Antibody Fv design against a MoaD/ThiS family protein

This site on a MoaD/ThiS family protein from Halobacteriales mixes charges of both signs with nonpolar side chains and loop backbone. A binder has to cover the nonpolar parts while replacing the water it strips from the polar ones. The structures below are computed, and every gain, loss or lack of change in binding is likewise a prediction, not a measurement.

Target sequence: MRTEFVLRGTLADAVDAGAEAVSLERDVAGETVGAAVETLTDAYPALEPLVLDSKGRLRAHLALRRDGEDVRDGAWLATPLAAGERLELEPGTKGGC

Starting Fv: VH: QVQLQQPGAELVKPGASVKLSCKASGYTSDNVTYHWVKQRPGRGLEWIGRIEVYSGRAKYNEKFKSKATLTVDKPSSTAYMQLSSLTSEDSAVYYCARQDLYPGNEDIYWGQGTTVTVSS VL: QAVVTQESALTTSPGETVTLTCRSSTGAIGDDNEANWVQEKPDHLFTGLIGGNTNRLPGVPARFSGSLIGNKAALTITGAQTEDEAIYFCALFSKGTIVFGGGTKLTVL

Structure prediction before any mutation:
């Protein structure tokens, strides 16, 4: 399914040096946020340590939103993903806002 | 609180295939990975591969890519490993291990292992 | 491919402190390649002890601790007991995969 990725901050810089935001489209072979993240990190290996830990867990302070909804409030990597949805990835801050 | 049940033993003939099961009981989630591990007498542990429940995607150790096939059945909370074209080198104890994928969770649970014996 | 190296055997006595080490051929063990420690007792009984380099798993006695020392991961048993006689494996996680060390046979006499 076609998925739009919006990368911000240090994640954007890892894809396009000096950028503060990057927008990408990729075809994701799967129906979950986890499958989308794997597609993204396969295409851009420098993102993997910024997004996933050594065990393949989503980093706790990463903000990841599916159409504006934070996946940390739901099913994490198992969160469903539909065609045309938008994933936003942003380095989180301790304590939030 | 999670327990993994594996059959104790499988006796199989050379050239055949076997499908090993690993059934989880207790609290379950789709945010988990099942690892499969081979242990031969007098040898250490070899990682065969892993499968993520939420995606059904597997990664394999290069040495086992043509030997092992990993699948998962979400409704039964059961992971499977099929070993094909069995030879005496495949005689071993095979463990499954269930790894939690929630952030900060270091829980990992081991099955008791299935002893596979390949005999003519 | 990483090679994970552990001492083949160590001997200690009840009440003593013993440290087992785990080294990766690819470099320092840290946040991107984390060590887990697993105990094997007779009849293929595997018990997880430490995850994420340092985190003691639920139900594991407080005498077990994990640490990073230089480039290595370490498992320390403070006040070893006779039931701690076992084989201890280092499992090095990286990018969702595992490489096991050869295991350390700990004898408690």
């Amino acid at each position: 399914m076609r998925t739009e990725f919006v990368l911000r901050g240090t994640l954007a810089d890892a894809v396009d040096a000096g950028a503060e935001a990057v927008s990408l489209e990729r075809d994701v072979a799967g129906e979950t946020v986890g499958a989308a993240v794997e597609t993204l990190t396969d295409a851009y290996p420098a993102l993997e340590p910024l997004v996933l830990d050594s065990k393949g867990r989503l980093r706790a302070h990463l903000a990841l939103r599916r159409d504006g909804e934070d996946v940390r409030d739901g099913a994490w990597l198992a969160t469903p993903l539909a065609a045309g949805e938008r994933l936003e990835l942003e380095p989180g801050t301790k304590g939030g806002c | 609180q999670v327990q993994l049940q594996q059959p104790g033993a499988e006796l199989v003939k050379p050239g055949a295939s076997v499908k090993l099961s690993c059934k989880a009981s207790g609290y379950t989630s789709d945010n988990v990975t099942y690892h499969w591990v081979k242990q031969r007498p007098g040898r250490g542990l070899e990682w065969i591969g892993r499968i993520e429940v939420y995606s059904g995607r597997a990664k394999y150790n290069e040495k086992f890519k043509s030997k092992a096939t990993l699948t998962v059945d979400k409704p039964s909370s059961t992971a499977y490993m099929q070993l094909s074209s069995l030879t005496s080198e495949d005689s071993a104890v095979y463990y499954c291990a269930r790894q939690d994928l929630y952030p900060g969770n270091e829980d990992i649970y081991w099955g008791q292992g299935t002893t596979v014996t390949v005999s003519s | 491919q990483a090679v994970v190296t552990q001492e083949s055997a160590l001997t200690t006595s009840p009440g003593e402190t013993v440290t087992l080490t785990c080294r990766s051929s690819t470099g320092a063990i840290g946040d991107d390649n984390e060590a887990n420690w697993v105990q094997e007792k007779p009849d293929h009984l595997f018990t997880g002890l430490i995850g994420g380099n340092t985190n003691r798993l639920p139900g594991v006695p407080a005498r077990f601790s994990g640490s990073l020392i230089g480039n290595k991961a370490a498992l320390t048993i403070t006040g070893a007991q006779t039931e701690d006689e076992a084989i201890y494996f280092c499992a090095l996680f990286s990018k969702g995969t595992i490489v096991f060390g050869g295991g350390t046979k700990l004898t408690v006499l």

Residues are numbered sequentially along each chain, not by an antibody scheme.

Mutant 1. Heavy-chain p.Asn31Trp and p.Asp100Tyr replace an asparagine that hydrogen-bonds to the backbone of target Ala75, Leu77 and Ala78, and an aspartate that grazes target Arg57. Predicted binding is far weaker than for the starting design. No reliable complex emerges. Lost hydrogen bonds or crowding by either new ring could be responsible.

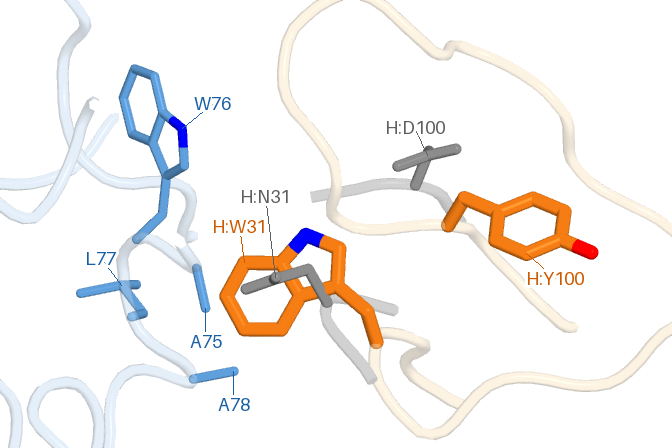
Heavy-chain p.Asn31Trp and p.Asp100Tyr with target Ala75 to Ala78, showing old side chains in gray, new ones in orange and target residues in blue. Dashes in these pictures mark polar contacts in a single prediction; the discussion ignores those that don't recur across predictions.

Mutant 2. Heavy-chain p.Asp30Val is paired with light-chain p.Phe93Trp. The aspartate skims target Ala78, and the phenylalanine rests against target Ser54 and Lys55. Predicted binding is essentially unchanged. Both new residues keep those contacts, although heavy-chain Gln99 stops packing against target Lys55. A larger aromatic ring appears to fit at light-chain 93.

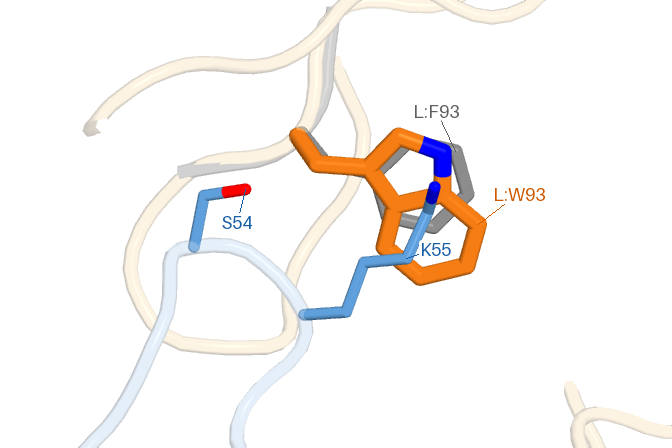
Light-chain p.Phe93Trp with target Ser54 and Lys55.

Mutant 3. Light-chain p.Asp32Trp alters a CDR-L1 residue that forms a salt bridge with target Arg59. There is no real change in predicted binding. The tryptophan lies against target Pro49 and Arg59, so its packing may make up for the lost ion pair.

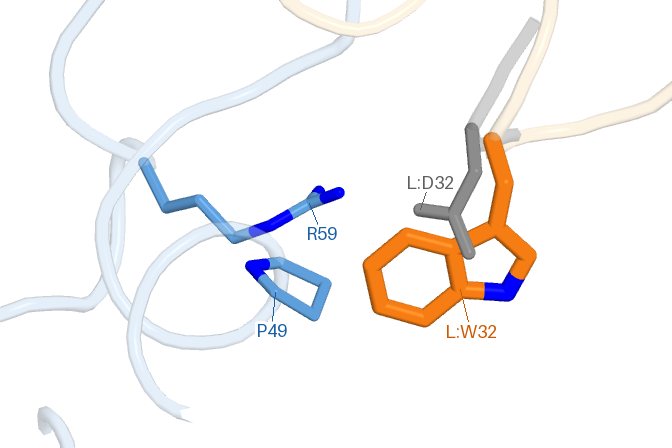
Light-chain p.Asp32Trp with target Pro49 and Arg59.

Mutant 4. In light-chain p.Glu34Tyr, the outgoing glutamate packs against target Ser54 and hydrogen-bonds to it. The mutant has much weaker predicted binding, and the antibody cannot be placed with confidence. A rigid ring may be too bulky here, and it also removes a negative charge facing a basic target loop.

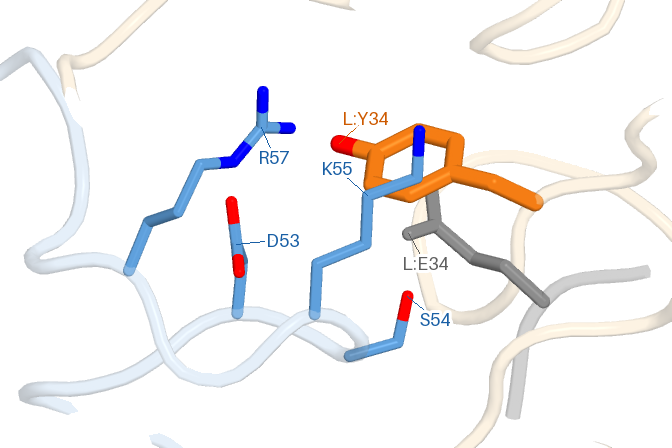
Light-chain p.Glu34Tyr with target Asp53, Ser54, Lys55 and Arg57.

Mutant 5. Light-chain p.Gly52Phe adds a ring where glycine just reaches target Lys55, while light-chain p.Phe93Gly removes the ring lying against target Ser54 and Lys55. Predicted binding becomes far weaker. With no dependable structure, crowding at one position and a cavity at the other are both plausible.

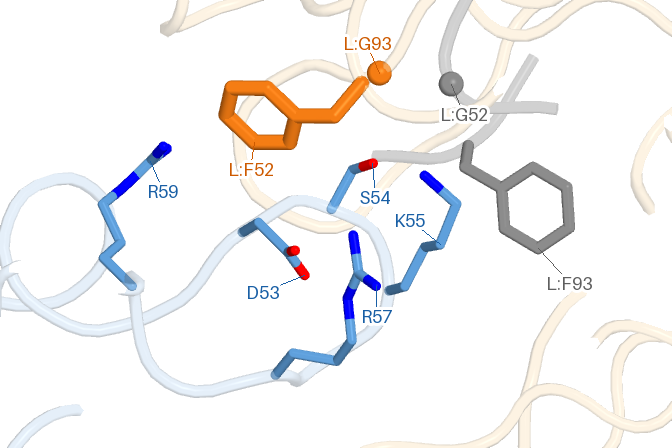
Light-chain p.Gly52Phe and p.Phe93Gly with target Asp53, Ser54, Lys55, Arg57 and Arg59.

Mutant 6. Heavy-chain p.Tyr102Gln and light-chain p.Phe93Asp replace two aromatics, the first against target Trp76 and the second against target Ser54 and Lys55. Binding is predicted to be weaker. The glutamine still packs on Trp76, and the aspartate adds a hydrogen bond to Ser54 and a salt bridge with Lys55. These may not repay the lost ring surface and the cost of burying a charge.

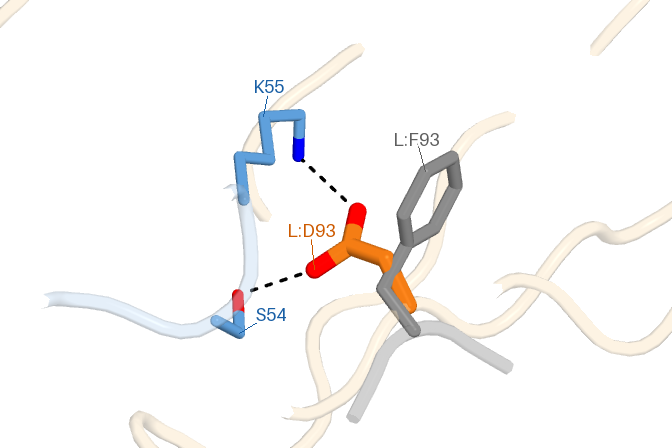
Light-chain p.Phe93Asp with target Ser54 and Lys55.

Mutant 7. Heavy-chain p.Pro103Glu changes a CDR-H3 proline that sits against target Ala60 and Trp76. Predicted binding is stronger, and this becomes the best design so far. The glutamate keeps both contacts and forms a salt bridge with target Arg72, the likely source of the gain. Elsewhere, heavy-chain Tyr54 gains a backbone hydrogen bond to target Thr32, and heavy-chain Arg57 packs against target Ala35. Heavy-chain Asn31 retains only its bond to target Leu77.

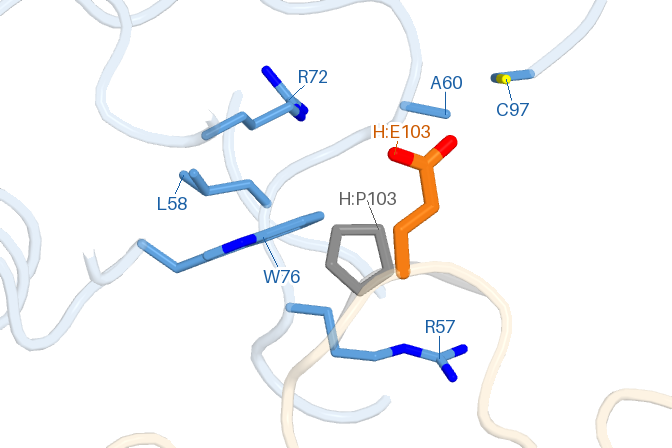
Heavy-chain p.Pro103Glu with target Arg57, Ala60, Arg72 and Trp76.

Mutant 8. Light-chain p.Ser94His enlarges a CDR-L3 residue in glancing contact with target Ser54. Predicted binding stays level with the best design so far, which now carries heavy-chain Glu103. The histidine makes the same marginal contact, suggesting that this side chain contributes little.

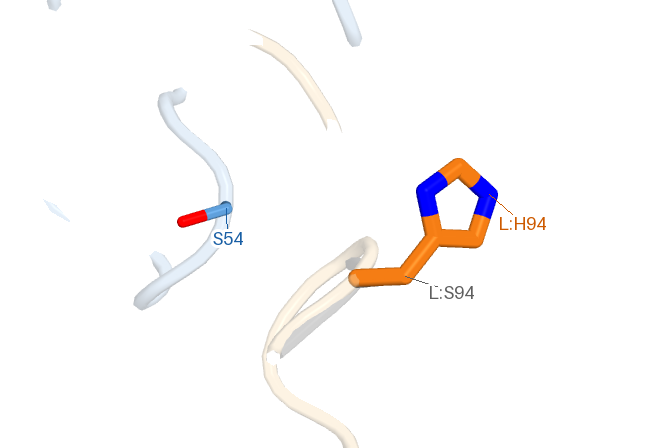
Light-chain p.Ser94His with target Ser54.

Mutant 9. Heavy-chain p.Asn31Ser and p.Tyr102Trp change the residue hydrogen-bonded to the backbone of target Leu77 and the ring against target Trp76. The result is far weaker predicted binding. The tryptophan still packs on Trp76, but the serine only brushes target Ala75 to Ala78, and heavy-chain Arg57 leaves target Ala35. Serine may be too short to make the bond, though either mutation could contribute.

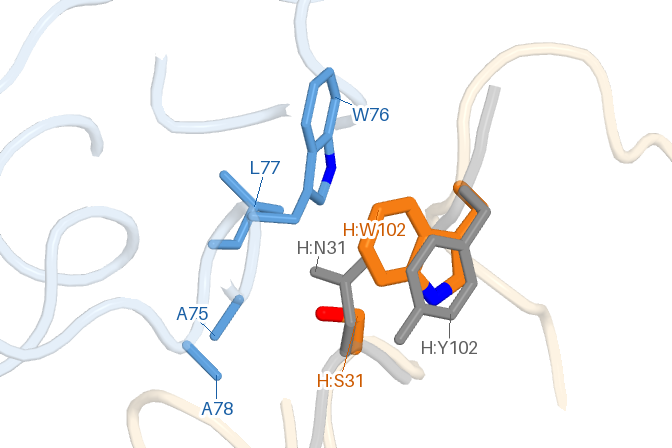
Heavy-chain p.Asn31Ser and p.Tyr102Trp with target Ala75 to Ala78.

Mutant 10. Heavy-chain p.Asn31Ala and p.Tyr102Asn shorten the same partners of target Leu77 and Trp76. Predicted binding is much weaker. The alanine scarcely reaches target Ala78, and the asparagine only skims target Arg57 and Trp76. Heavy-chain Tyr54 gains packing against target Thr32, while heavy-chain Arg57 loses target Ala35. Giving up both a hydrogen bond and ring packing probably explains the drop.

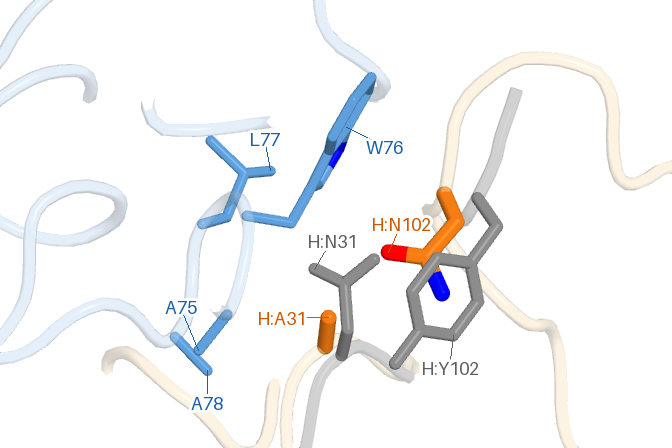
Heavy-chain p.Asn31Ala and p.Tyr102Asn with target Ala75 to Ala78.

Mutant 11. Light-chain p.Ser94Thr adds a methyl group to the serine that grazes target Ser54. This leaves predicted binding about the same. The contact remains slight, as expected for a peripheral side chain.

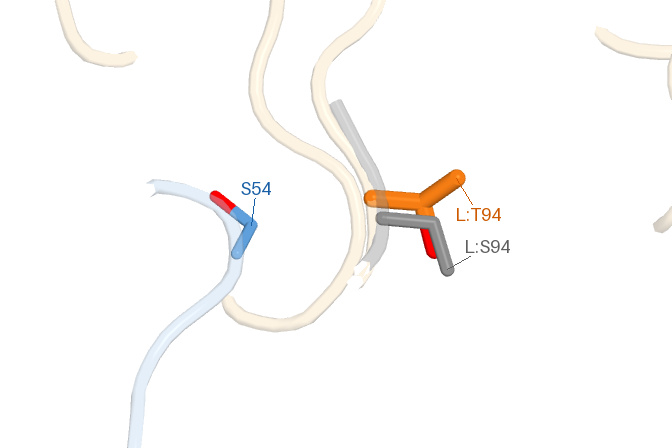
Light-chain p.Ser94Thr with target Ser54.

Mutant 12. Light-chain p.Asp32Val and p.Glu34Gln remove two negative charges. The aspartate pairs with target Arg59. The glutamate now pairs with target Lys55, hydrogen-bonds to target Ser54 and lies near the like-charged target Asp53. Predicted binding is weaker. The glutamine keeps the Ser54 bond, but the valine hardly meets target Pro49 and Ser54. Losing both salt bridges probably outweighs a new one between light-chain Asp31 and target Arg59. Heavy-chain Asn31 also regains its earlier backbone bonds, while heavy-chain Tyr54 loses its bond to target Thr32.

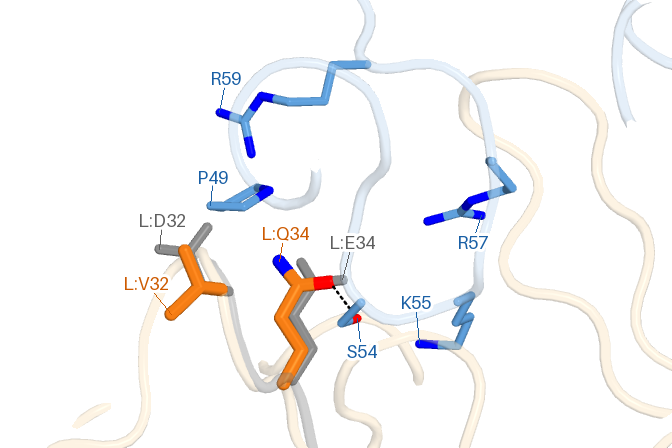
Light-chain p.Glu34Gln and p.Asp32Val with target Pro49, Ser54, Lys55, Arg57 and Arg59.

Mutant 13. Light-chain p.Phe93Leu comes with light-chain p.Lys95Arg. The phenylalanine lies against target Ser54 and Lys55, while the lysine packs on target Glu48 and shares a backbone hydrogen bond with Ser54. Far weaker binding is predicted, with no trustworthy arrangement of the complex. Either mutation might disturb how CDR-L3 meets this loop.

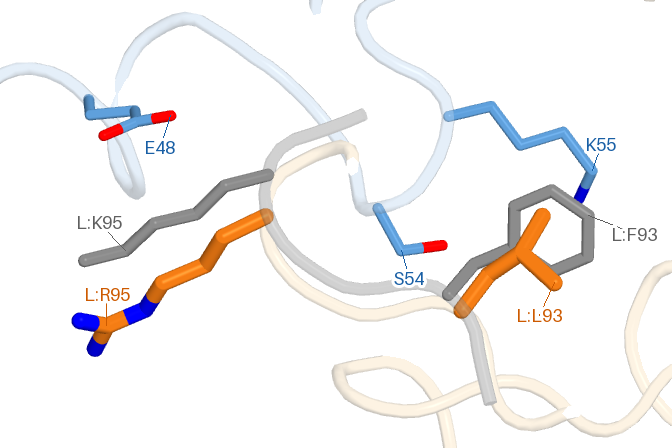
Light-chain p.Phe93Leu and p.Lys95Arg with target Glu48, Ser54 and Lys55.

Mutant 14. Heavy-chain p.Arg50Asn, at a residue in faint contact with target Glu38, accompanies light-chain p.Phe93Leu beside target Ser54 and Lys55. Predicted binding is again much weaker. The model settles on no placement, so contacts cannot show whether the lost charge or the lost ring matters more.

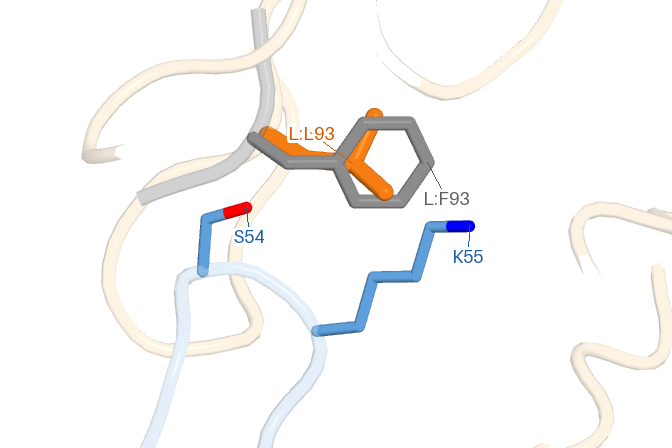
Light-chain p.Phe93Leu with target Ser54 and Lys55.

Mutant 15. Heavy-chain p.Tyr54Gly removes a ring that covers target Gly34, Leu77 and Ala78, at a residue with a backbone hydrogen bond to target Thr32. Light-chain p.Phe93Leu again replaces the ring against target Ser54 and Lys55. The pair makes predicted binding far weaker, and the binding geometry is uncertain. All three mutants with light-chain Leu93 fare this way, which casts suspicion on it, but it never appears alone.

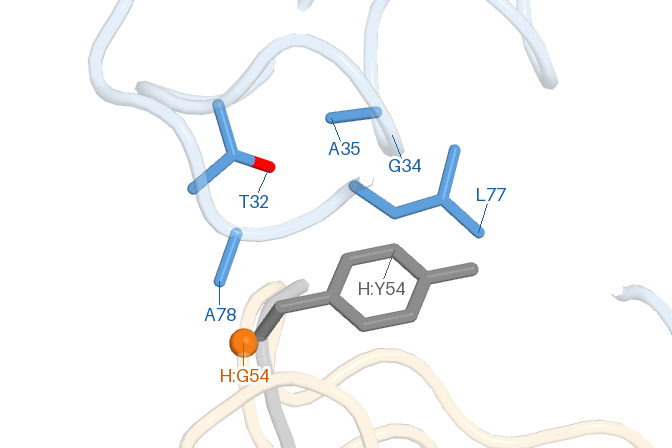
Heavy-chain p.Tyr54Gly, laid onto the earlier design's pose, with target Thr32, Gly34, Ala35, Leu77 and Ala78.

Mutant 16. Light-chain p.Asp31Glu lengthens an acidic side chain that just reaches target Arg59. Predicted binding holds steady. The glutamate brushes target Ser54 and Arg59 without forming a salt bridge, so the added reach seems to offer little.

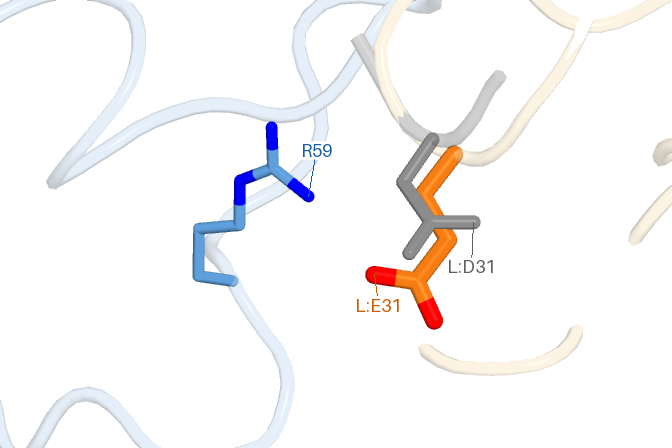
Light-chain p.Asp31Glu with target Arg59.

Mutant 17. Heavy-chain p.Thr33Ser changes a residue with no persistent target contact, and heavy-chain p.Glu52Arg reverses a negative charge close to target Glu38. Predicted binding is much stronger, making this the best design so far. The arginine forms a salt bridge with Glu38, while the serine stays out of steady contact. Heavy-chain Ser55 gains a hydrogen bond to Glu38, and heavy-chain Tyr54 packs against target Thr32. Heavy-chain Gln99 and light-chain Phe93 lose packing against target Lys55 and Ser54, respectively. Turning repulsion into attraction is the likeliest explanation, although neither mutation is tested alone.

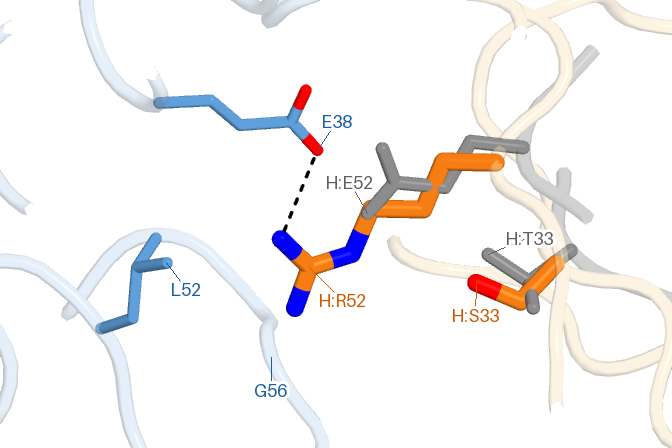
Heavy-chain p.Glu52Arg and p.Thr33Ser with target Glu38, Leu52 and Gly56.

Mutant 18. Heavy-chain p.Asp107Ser, at a position with no lasting target contact, joins light-chain p.Ser94His at the edge of target Ser54. Predicted binding is about the same as for mutant 17. Neither new side chain adds a substantial contact, which probably explains the lack of effect.

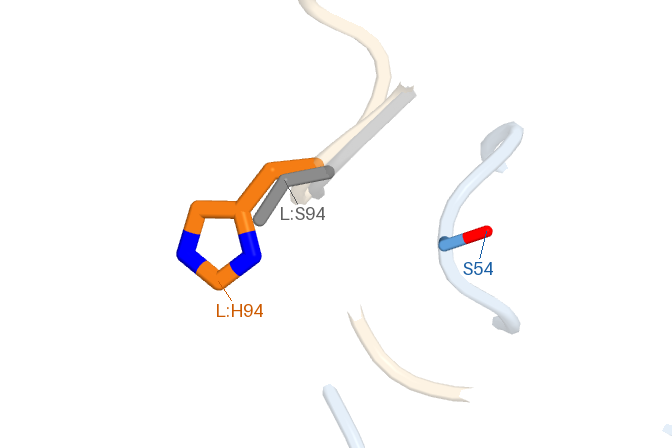
Light-chain p.Ser94His with target Ser54.

The best design overall is mutant 17, which carries heavy-chain p.Thr33Ser, p.Glu52Arg and p.Pro103Glu. Its predicted binding is far stronger than that of the starting design, and its interface is modelled with confidence.

Final Fv: VH: QVQLQQPGAELVKPGASVKLSCKASGYTSDNVSYHWVKQRPGRGLEWIGRIRVYSGRAKYNEKFKSKATLTVDKPSSTAYMQLSSLTSEDSAVYYCARQDLYEGNEDIYWGQGTTVTVSS VL: QAVVTQESALTTSPGETVTLTCRSSTGAIGDDNEANWVQEKPDHLFTGLIGGNTNRLPGVPARFSGSLIGNKAALTITGAQTEDEAIYFCALFSKGTIVFGGGTKLTVL

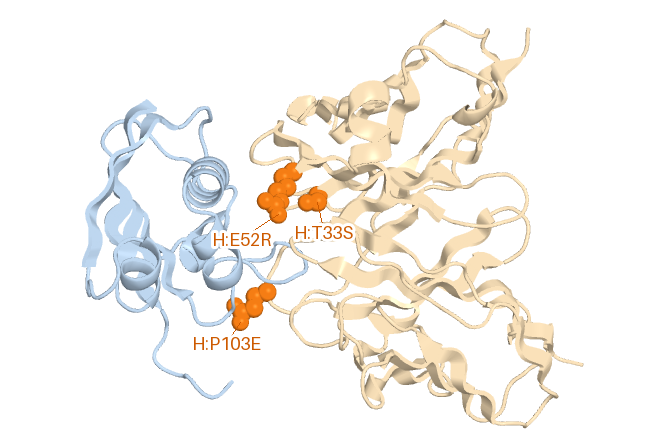
The final complex, with the target in pale blue, the binder in pale orange and side chains that differ from the start as orange spheres.

Against this target, the predictions favor matching charge patch by patch. Target Glu38 suits arginines at heavy-chain 52 and 57, supported by a hydrogen bond from heavy-chain Ser55. Target Arg72 suits a glutamate at heavy-chain 103. Target Lys55 and Arg57 pair with heavy-chain Glu106 and light-chain Glu34, and target Arg59 pairs with light-chain Asp32, where tryptophan does about as well.

The predictions also favor keeping aromatic rings at heavy-chain 54 over target Gly34, Leu77 and Ala78, at heavy-chain 102 against target Trp76, and at light-chain 93 against target Lys55. Heavy-chain Asn31 seems worth retaining, although its hydrogen bonds are not among the final design's contacts. The evidence for these four positions comes only from paired mutations. Light-chain 95 and 96 hold target Ser54 through backbone hydrogen bonds, while light-chain 31 and 94 tolerate the substitutions tried.

The features to avoid, on these predictions, are an acidic residue at heavy-chain 52, tyrosine at light-chain 34, nonaromatic residues at light-chain 93, and neutralizing light-chain 32 and 34 together.